Scientist: The target is a DUF952 domain-containing protein from a Chloroflexota bacterium, possibly just one domain of it.

Target sequence: MVVHTLQTLRYGDLIYHILPRADWKTAKKTGDYRPASLESQGFIHFSRAEQVLQVAENFYSGMKDLLLLTVAVDKLKDEVRYEDLLGEGQFFPHLYGPLNLDAVVAVDQFSLDDTGKFALPQKA

Starting nanobody: QVQLVESGGGLVQAGGSLRLSCAASGSISGIYGMGWYRQAPGKQRELVAAITYPGDTYYADSVKGRFTLSRDNAKNTVYLQMNSLKPEDTAVYYCNVKRGREYWGQGTQVTVSS

Modelled complex:
């Protein structure tokens, strides 16, 4: 039996991105978001909801003044691919182009809880 | 297991420069967080500079414009170029790698005399 294709790896309508507040401020001034990975790797790293906290702990520990973007996949102008570039059986959404800001449906403070661990913000 | 080998610390006069190196060896591949922390006597360990998952760099405000972080992916090595050093930069500098687990070097002393 053939294992699932990339098309069967779509997980939901929303994807998430952690960034410093200063980078979001720059993106709002310029009209789109173009982090360094877009130039160096060809895509922007995103997370599925269940991946956000592990990404925060692995890459953003010790950083202050972070935001969490909630992005609607169906509003993106460029392609999202779910890829396992680490080879660990975990597929992450990658946006192959700049983030058009009208796809951002929420911007939340992303901070440590009272135990010193990252916590997801509550959503309405 | 991952081993981190730090080098480049030492004694330098204020205004001088040092370059720290951190080479990661062992069973580590793919994309991972690497960075530098420092701890001065009687102070909490603080993040100085890090390479983030998006391939960007973070610098603490106290070192922006003076310190530059770079990576040689072929050698799994991260460098911290420290320019315009000040006595308040005196600390033990620790290399850190995060990928599912957290790994620390033994630290290298940086001493900046006035």
């Amino acid at each position: 039996m053939v294992v699932h294709t990339l098309q069967t790896l779509r997980y939901g309508d929303l994807i998430y991105h952690i960034l410093p507040r200063a980078d979001w401020k720059t993106a709002k001034k310029t009209g789109d978001y173009r982090p360094a990975s877009l130039e160096s790797q060809g895509f922007i790293h995103f997370s599925r909801a269940e991946q956000v906290l592990q990404v925060a702990e692995n890459f953003y520990s010790g950083m202050k003044d972070l935001l969490l973007l909630t992005v609607a996949v169906d509003k993106l102008k460029d392609e999202v691919r779910y890829e396992d570039l680490l080879g660990e059986g975990q597929f992450f959404p990658h946006l192959y182009g700049p983030l058009n800001l009208d796809a951002v449906v929420a911007v939340d403070q992303f901070s440590l809880d009272d135990t010193g661990k990252f916590a997801l913000p509550q959503k309405a | 297991q991952v081993q981190l080998v730090e080098s480049g610390g030492g004694l330098v006069q204020a205004g001088g420069s040092l370059r720290l190196s951190c080479a990661a060896s062992g069973s580590i591949s793919g994309i991972y967080g690497m960075g530098w922390y420092r701890q001065a006597p009687g102070k909490q360990r603080e993040l100085v500079a890090a390479i983030t998952y998006p391939g960007d760099t973070y610098y603490a405000d106290s070192v922006k414009g003076r310190f530059t972080l770079s990576r040689d992916n072929a050698k799994n090595t991260v460098y911290l170029q420290m320019n315009s050093l000040k006595p308040e930069d005196t600390a033990v500098y620790y290399c850190n790698v995060k990928r599912g687990r957290e790994y620390w070097g033994q630290g290298t002393q940086v001493t900046v005399s006035s």

Where is the site?

Colleague: It spans helices and loops around target Phe59, Tyr60 and Met63, with His45 and the acidic Glu57 and Glu88 nearby. Numbering is sequential along each chain, with no antibody scheme. All structures and binding effects here are computed, so they may be mistaken.

Scientist: With the starting design as the reference, what does Y32L/T52D/G55S do?

Colleague: It is predicted to weaken binding, and the model cannot place the variant reliably. In CDR2, binder Thr52 rests against target Tyr60 and Met63, where a charged aspartate may be unwelcome, though any of the mutations could be responsible.

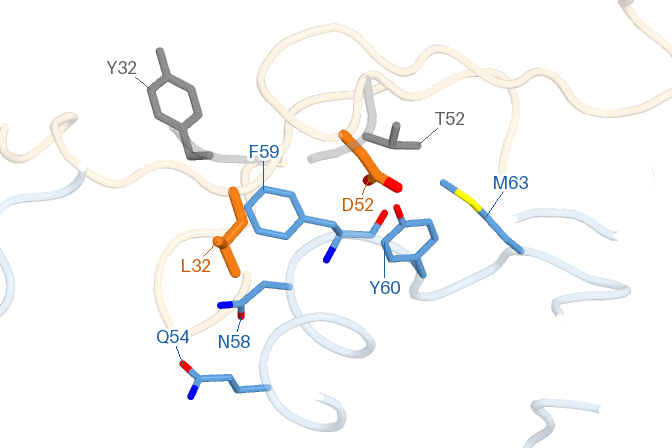
Y32L and T52D overlaid on the earlier pose near target Phe59, Tyr60 and Met63, with old side chains gray, new ones orange and target residues blue. These views use one predicted model apiece and draw its polar contacts as dashes; the description keeps to bonds found in a majority of the models.

Scientist: What about D56Y, in CDR2?

Colleague: By the model, it is less likely to bind, and its placement is uncertain. Binder Asp56 only grazes target Ala36, so the contacts offer little explanation.

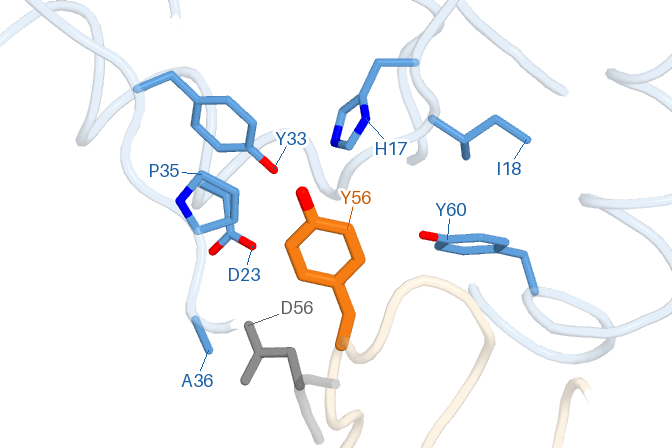
D56Y overlaid on the earlier pose near target Asp23, Pro35 and Ala36.

Scientist: And I31M/G55L/K98N?

Colleague: Predicted binding weakens, with no dependable pose. Binder Ile31 in CDR1 lies against target Phe59 and Leu86, and Lys98 in CDR3 against target Asn58 and Ser61. The mutations may disturb either patch.

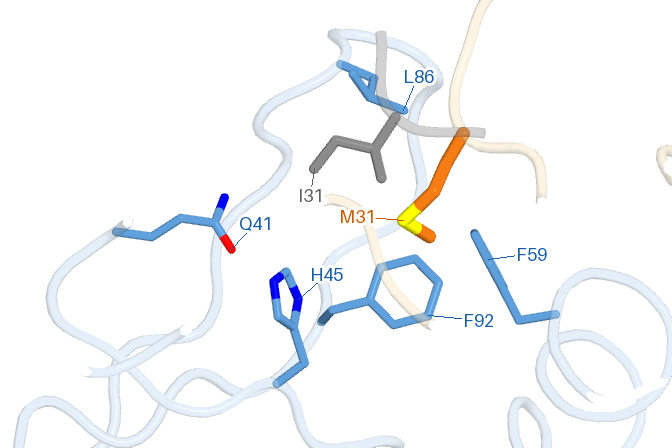
I31M near target Phe59 and Leu86.

Scientist: How does G33Q/Y58F fare?

Colleague: This pair is less likely to bind, and the model settles on no clear arrangement. Binder Gly33 brushes target Asn58 and Phe59, while binder Tyr58 leans on target Met63. Either the added bulk or the missing hydroxyl could matter.

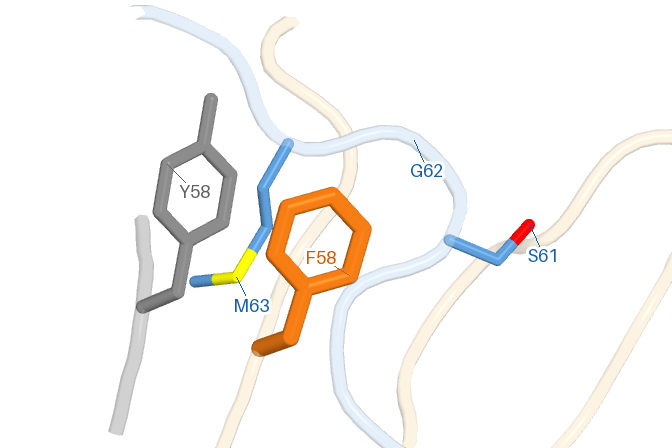
Y58F near target Ser61, Gly62 and Met63.

Scientist: What happens with Y53R, in CDR2?

Colleague: It is predicted to strengthen binding greatly and becomes the reference. The tyrosine touches target His45 and Phe59. Arginine keeps both, adds target Val55, Tyr60 and Phe92, and hydrogen-bonds to Ser47 and the Phe46 backbone, while its own backbone bonds to Tyr60. Its long chain and polar tip seem to suit a pocket with oily walls and polar groups within. Binder Ile31 loses its packing, but Tyr32 settles against target Phe59.

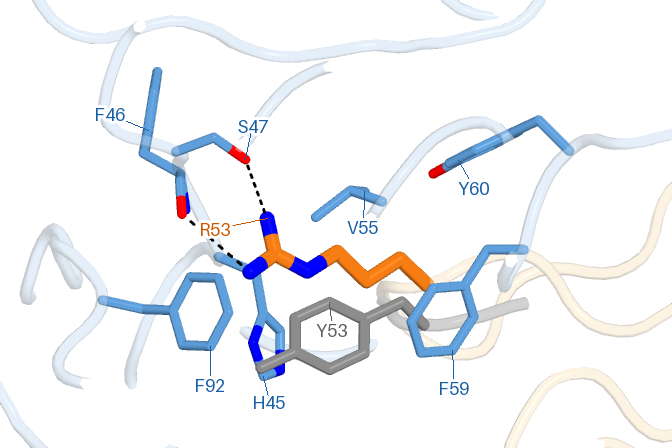
Y53R among target His45, Phe46, Ser47, Val55, Phe59 and Tyr60.

Scientist: From there, what about R53S/G55E/K98F?

Colleague: The variant is far less likely to bind, and the model finds no reliable pose. Serine is too short to reproduce binder Arg53's pocket contacts, a plausible cause, although the other mutations may contribute.

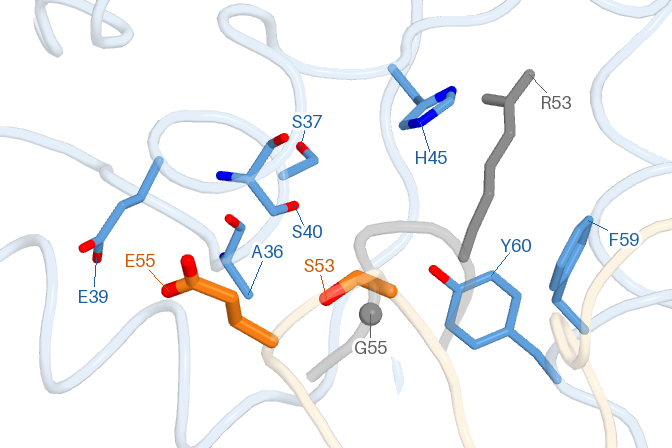
R53S and G55E overlaid on the earlier pose near target Ser40, His45 and Phe59.

Scientist: And Y32K/K98R, in CDR1 and CDR3?

Colleague: Together they are predicted to strengthen binding, so both carry forward. Binder Lys32 retains the packing on target Phe59 and adds contact with Asn58 and a salt bridge to Glu88. Binder Arg98, like the lysine before it, touches target Asn58, but also pairs with Glu57 and bonds to its backbone. Matching these acids probably helps, though the credit cannot be divided.

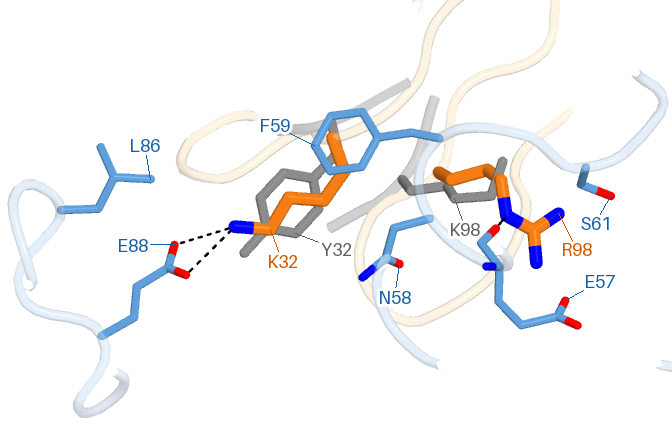
Y32K and K98R near target Glu57, Asn58, Phe59 and Glu88.

Scientist: What does T52N/P54F do in CDR2?

Colleague: It sharply weakens predicted binding. Binder Asn52 trades threonine's packing on target Pro20, Tyr60 and Met63 for contact and a hydrogen bond with Phe59. Binder Phe54 leaves proline's partners, target Pro35 and Ser37, for His45, Phe59 and Tyr60. Meanwhile binder Arg53 loses target His45, and binder Gly33 loses a backbone bond to target Asn58. The losses apparently outweigh the gains.

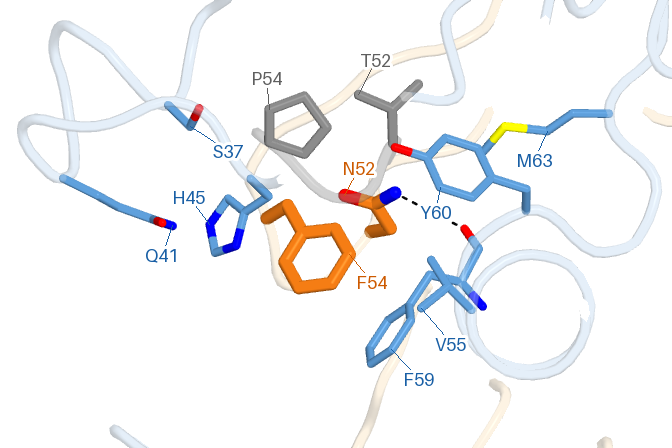
P54F and T52N near target Ser37, His45, Phe59 and Tyr60.

Scientist: And K32H alone?

Colleague: The model makes it much less likely to bind and cannot position it with confidence. Histidine is shorter than lysine and mostly neutral, so it probably cannot sustain the salt bridge to target Glu88. That may be only part of the reason, since the earlier tyrosine allows a pose without that bridge.

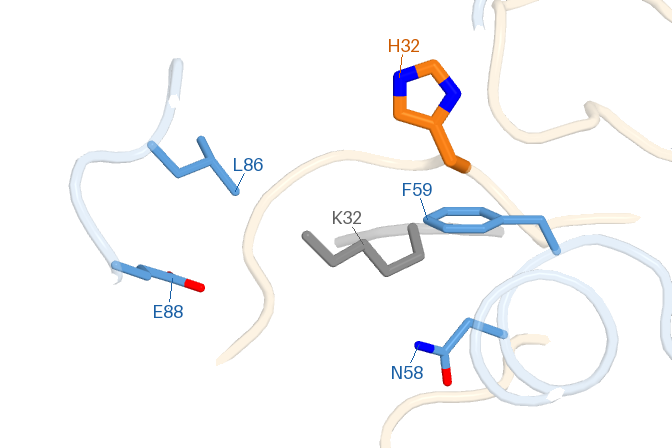
K32H near target Asn58, Phe59 and Glu88.

Scientist: What about R53L/P54R/G100H?

Colleague: Predicted binding is far weaker, and the pose shifts. Binder Arg54 takes over the packing on target His45, Val55, Phe59 and Tyr60, but not Arg53's bonds to target Phe46 and Ser47. Binder Leu53 has just a backbone bond to target Gln41, and His100 finds no lasting partner. Occupying the pocket seems insufficient by itself.

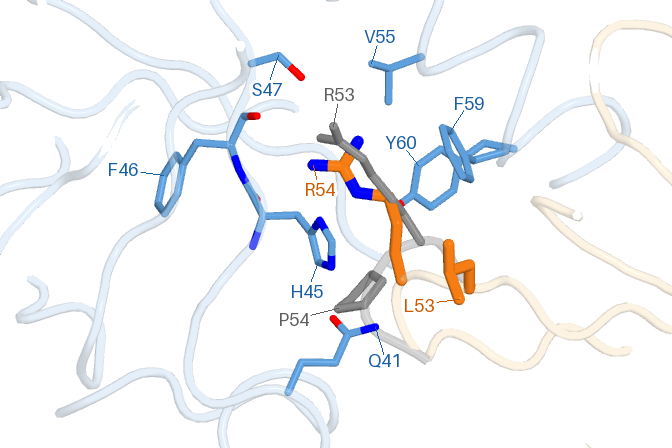
P54R and R53L near target Gln41, His45, Val55 and Phe59.

Scientist: How does K32L/T52Y/G100D compare?

Colleague: It is far less likely to bind, with no trustworthy modelled pose. Leucine at binder position 32 cannot pair with target Glu88, and tyrosine may crowd Thr52's place against target Pro20, Tyr60 and Met63.

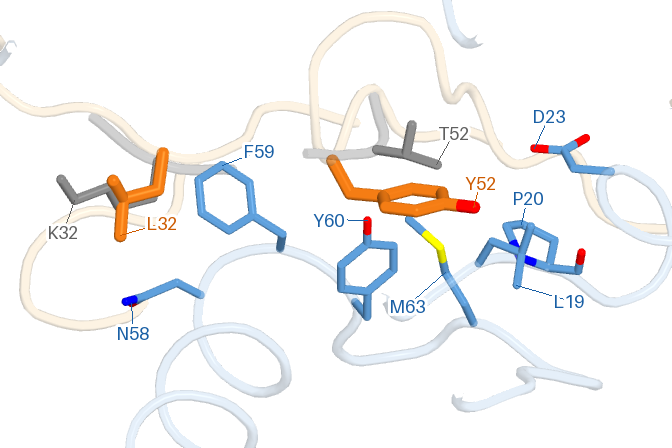
T52Y and K32L overlaid on the earlier pose near target Pro20, Phe59 and Met63.

Scientist: And K32D/T52N/Y58W?

Colleague: These are predicted to weaken binding severely, leaving the placement unresolved. Binder Asp32 would put an acid beside target Glu88. Tryptophan may also disrupt binder Tyr58's packing on target Pro20 and Met63 and its bond to the Lys64 backbone.

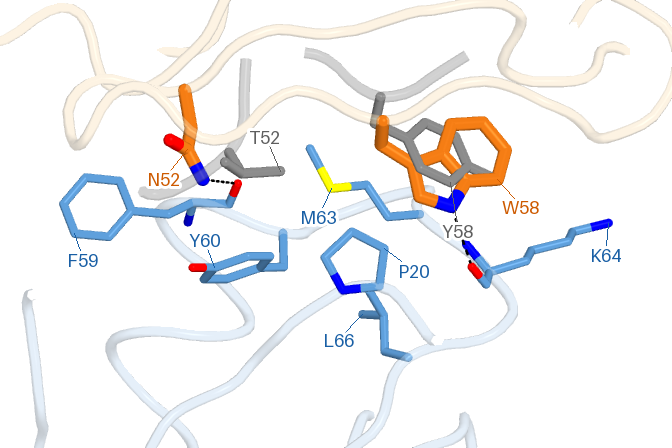
Y58W and T52N near target Pro20, Met63 and Lys64.

Scientist: What comes of R53T/D56G/Y58W?

Colleague: Binding becomes much less likely by the model, and no firm pose emerges. Threonine lacks binder Arg53's reach. Glycine removes binder Asp56's possible repulsion with target Asp23, but also a side chain that now lies against target Pro35 and Ala36.

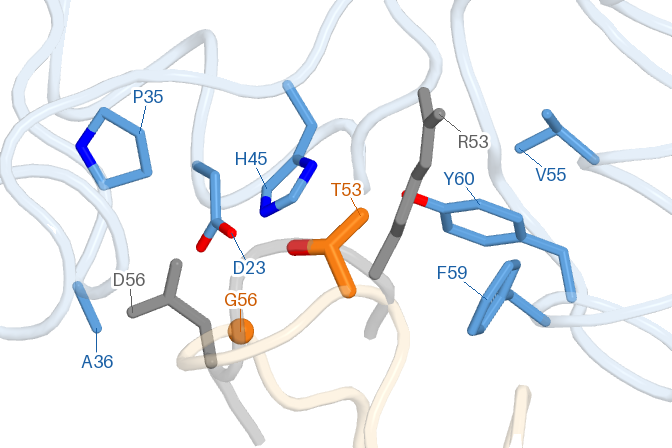
R53T and D56G near target Asp23, Pro35, His45 and Phe59.

Scientist: And R53V/D56M/R98T?

Colleague: Predicted binding drops steeply, without a credible pose. The binder gives up both the arginine in the pocket and the one paired with target Glu57. Short, branched side chains are unlikely to replace either.

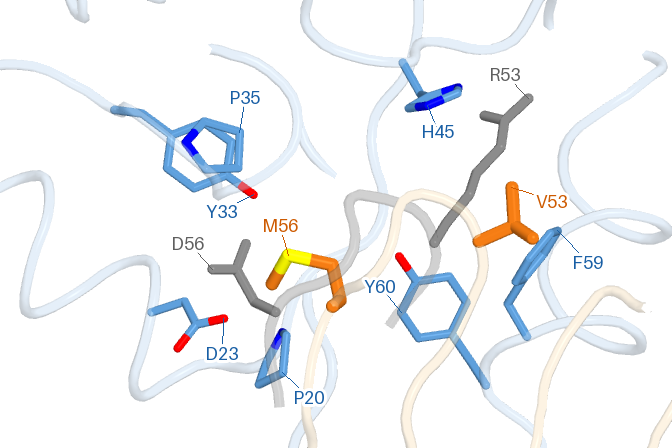
R53V and D56M overlaid on the earlier pose near target Asp23, His45 and Tyr60.

Scientist: What does G33Q/T52N/P54F give?

Colleague: This variant is predicted to strengthen binding and becomes the reference. As before, binder Asn52 bonds to the target Phe59 backbone, Phe54 meets target His45, Phe59 and Tyr60, and Asp56 bonds to target Tyr60. Binder Arg53 gives up most of its pocket contacts and gains a backbone bond to target Gln41.

Scientist: Why does it differ from T52N/P54F?

Colleague: The only difference is binder Gln33. It replaces glycine's backbone bond to target Asn58 with a bond to the Ser61 backbone and packing on Ser61 and Met63, which may brace the rearranged interface. G33Q gives no predicted gain alongside Y58F in the starting design, so context seems to matter.

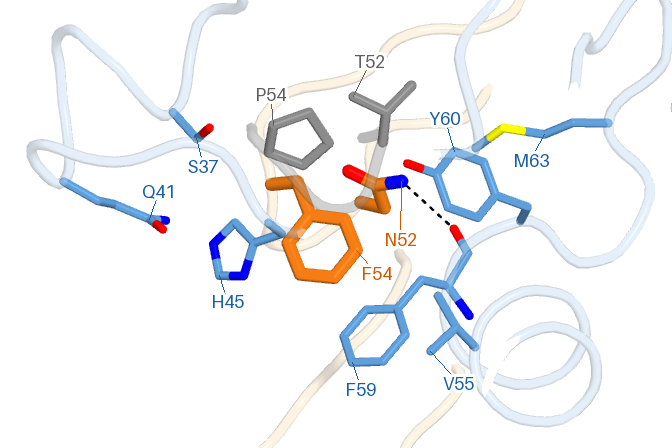
P54F and T52N near target Gln41, His45, Phe59 and Tyr60.

Scientist: What about Q33W/F54L/T57F?

Colleague: By the model, it is far less likely to bind. Binder Trp33 contacts target Phe59 and Met63 but lacks glutamine's bond to Ser61, and binder Arg98 loses its bond to the target Glu57 backbone. Binder Leu54 keeps phenylalanine's partners, perhaps less snugly, while Phe57 makes no stable contact. The lost bonds may matter, but no mutation is isolated.

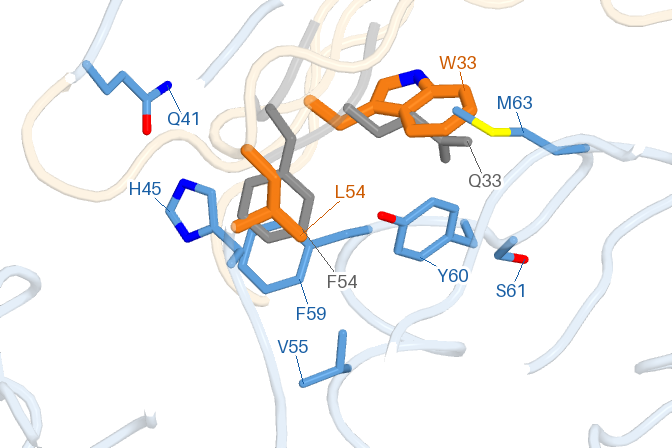
F54L and Q33W near target His45, Phe59, Ser61 and Met63.

Scientist: And R53Y/G55E/G100N?

Colleague: The combination is predicted to strengthen binding and is kept. Binder Tyr53 retains arginine's contacts with target Gln41 and Phe59 and adds His45 and Leu86. With binder Phe54 in the pocket, now reaching target Val55, a ring at 53 may suit the neighbouring surface. Binder Glu55 bonds to target Ser40, where glycine only skims Ala36. Binder Asn100, like the glycine it replaces, has no steady partner.

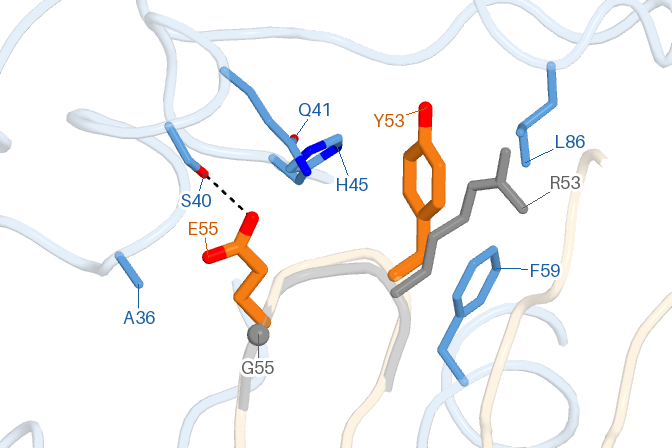
R53Y and G55E near target Ser40, Gln41, His45, Phe59 and Leu86.

Scientist: Which design is best overall?

Colleague: That last variant, which is far more likely to bind than the start, by the model, and has a confidently predicted interface.

Final nanobody: QVQLVESGGGLVQAGGSLRLSCAASGSISGIKQMGWYRQAPGKQRELVAAINYFEDTYYADSVKGRFTLSRDNAKNTVYLQMNSLKPEDTAVYYCNVRRNREYWGQGTQVTVSS

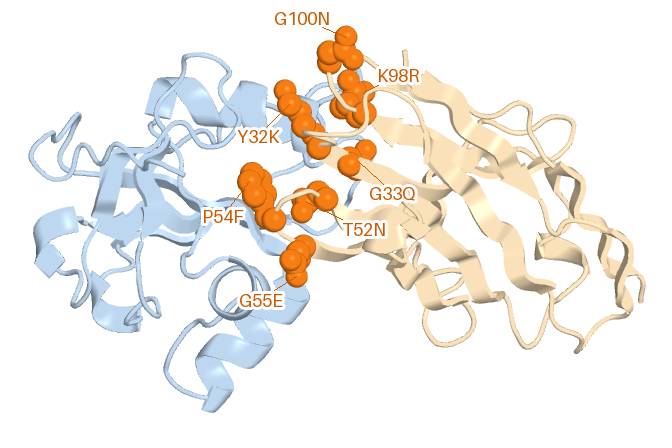
The final complex, with the target pale blue, the binder pale orange and side chains that differ from the start as orange spheres.

Scientist: So what does this target want from a binder?

Colleague: The predictions favor large side chains around target His45, Val55, Phe59 and Tyr60: either binder Arg53, or Phe54 with Tyr53 beside it. The aromatic arrangement comes with binder Gln33 and Asn52 bonding to the target backbone, and Glu55 and Asp56 bonding to target Ser40 and Tyr60. Binder Lys32 pairs with target Glu88, while Tyr58 and framework Leu47 cover target Met63. Binder Arg98 stays, although it ends up only touching target Ser61.

The predictions argue against replacing Lys32 with histidine, leucine or aspartate, against small or aliphatic residues at 53, and against Asn52 and Phe54 without Gln33. Most of these lessons come from combined mutations, so they apply best to the combinations.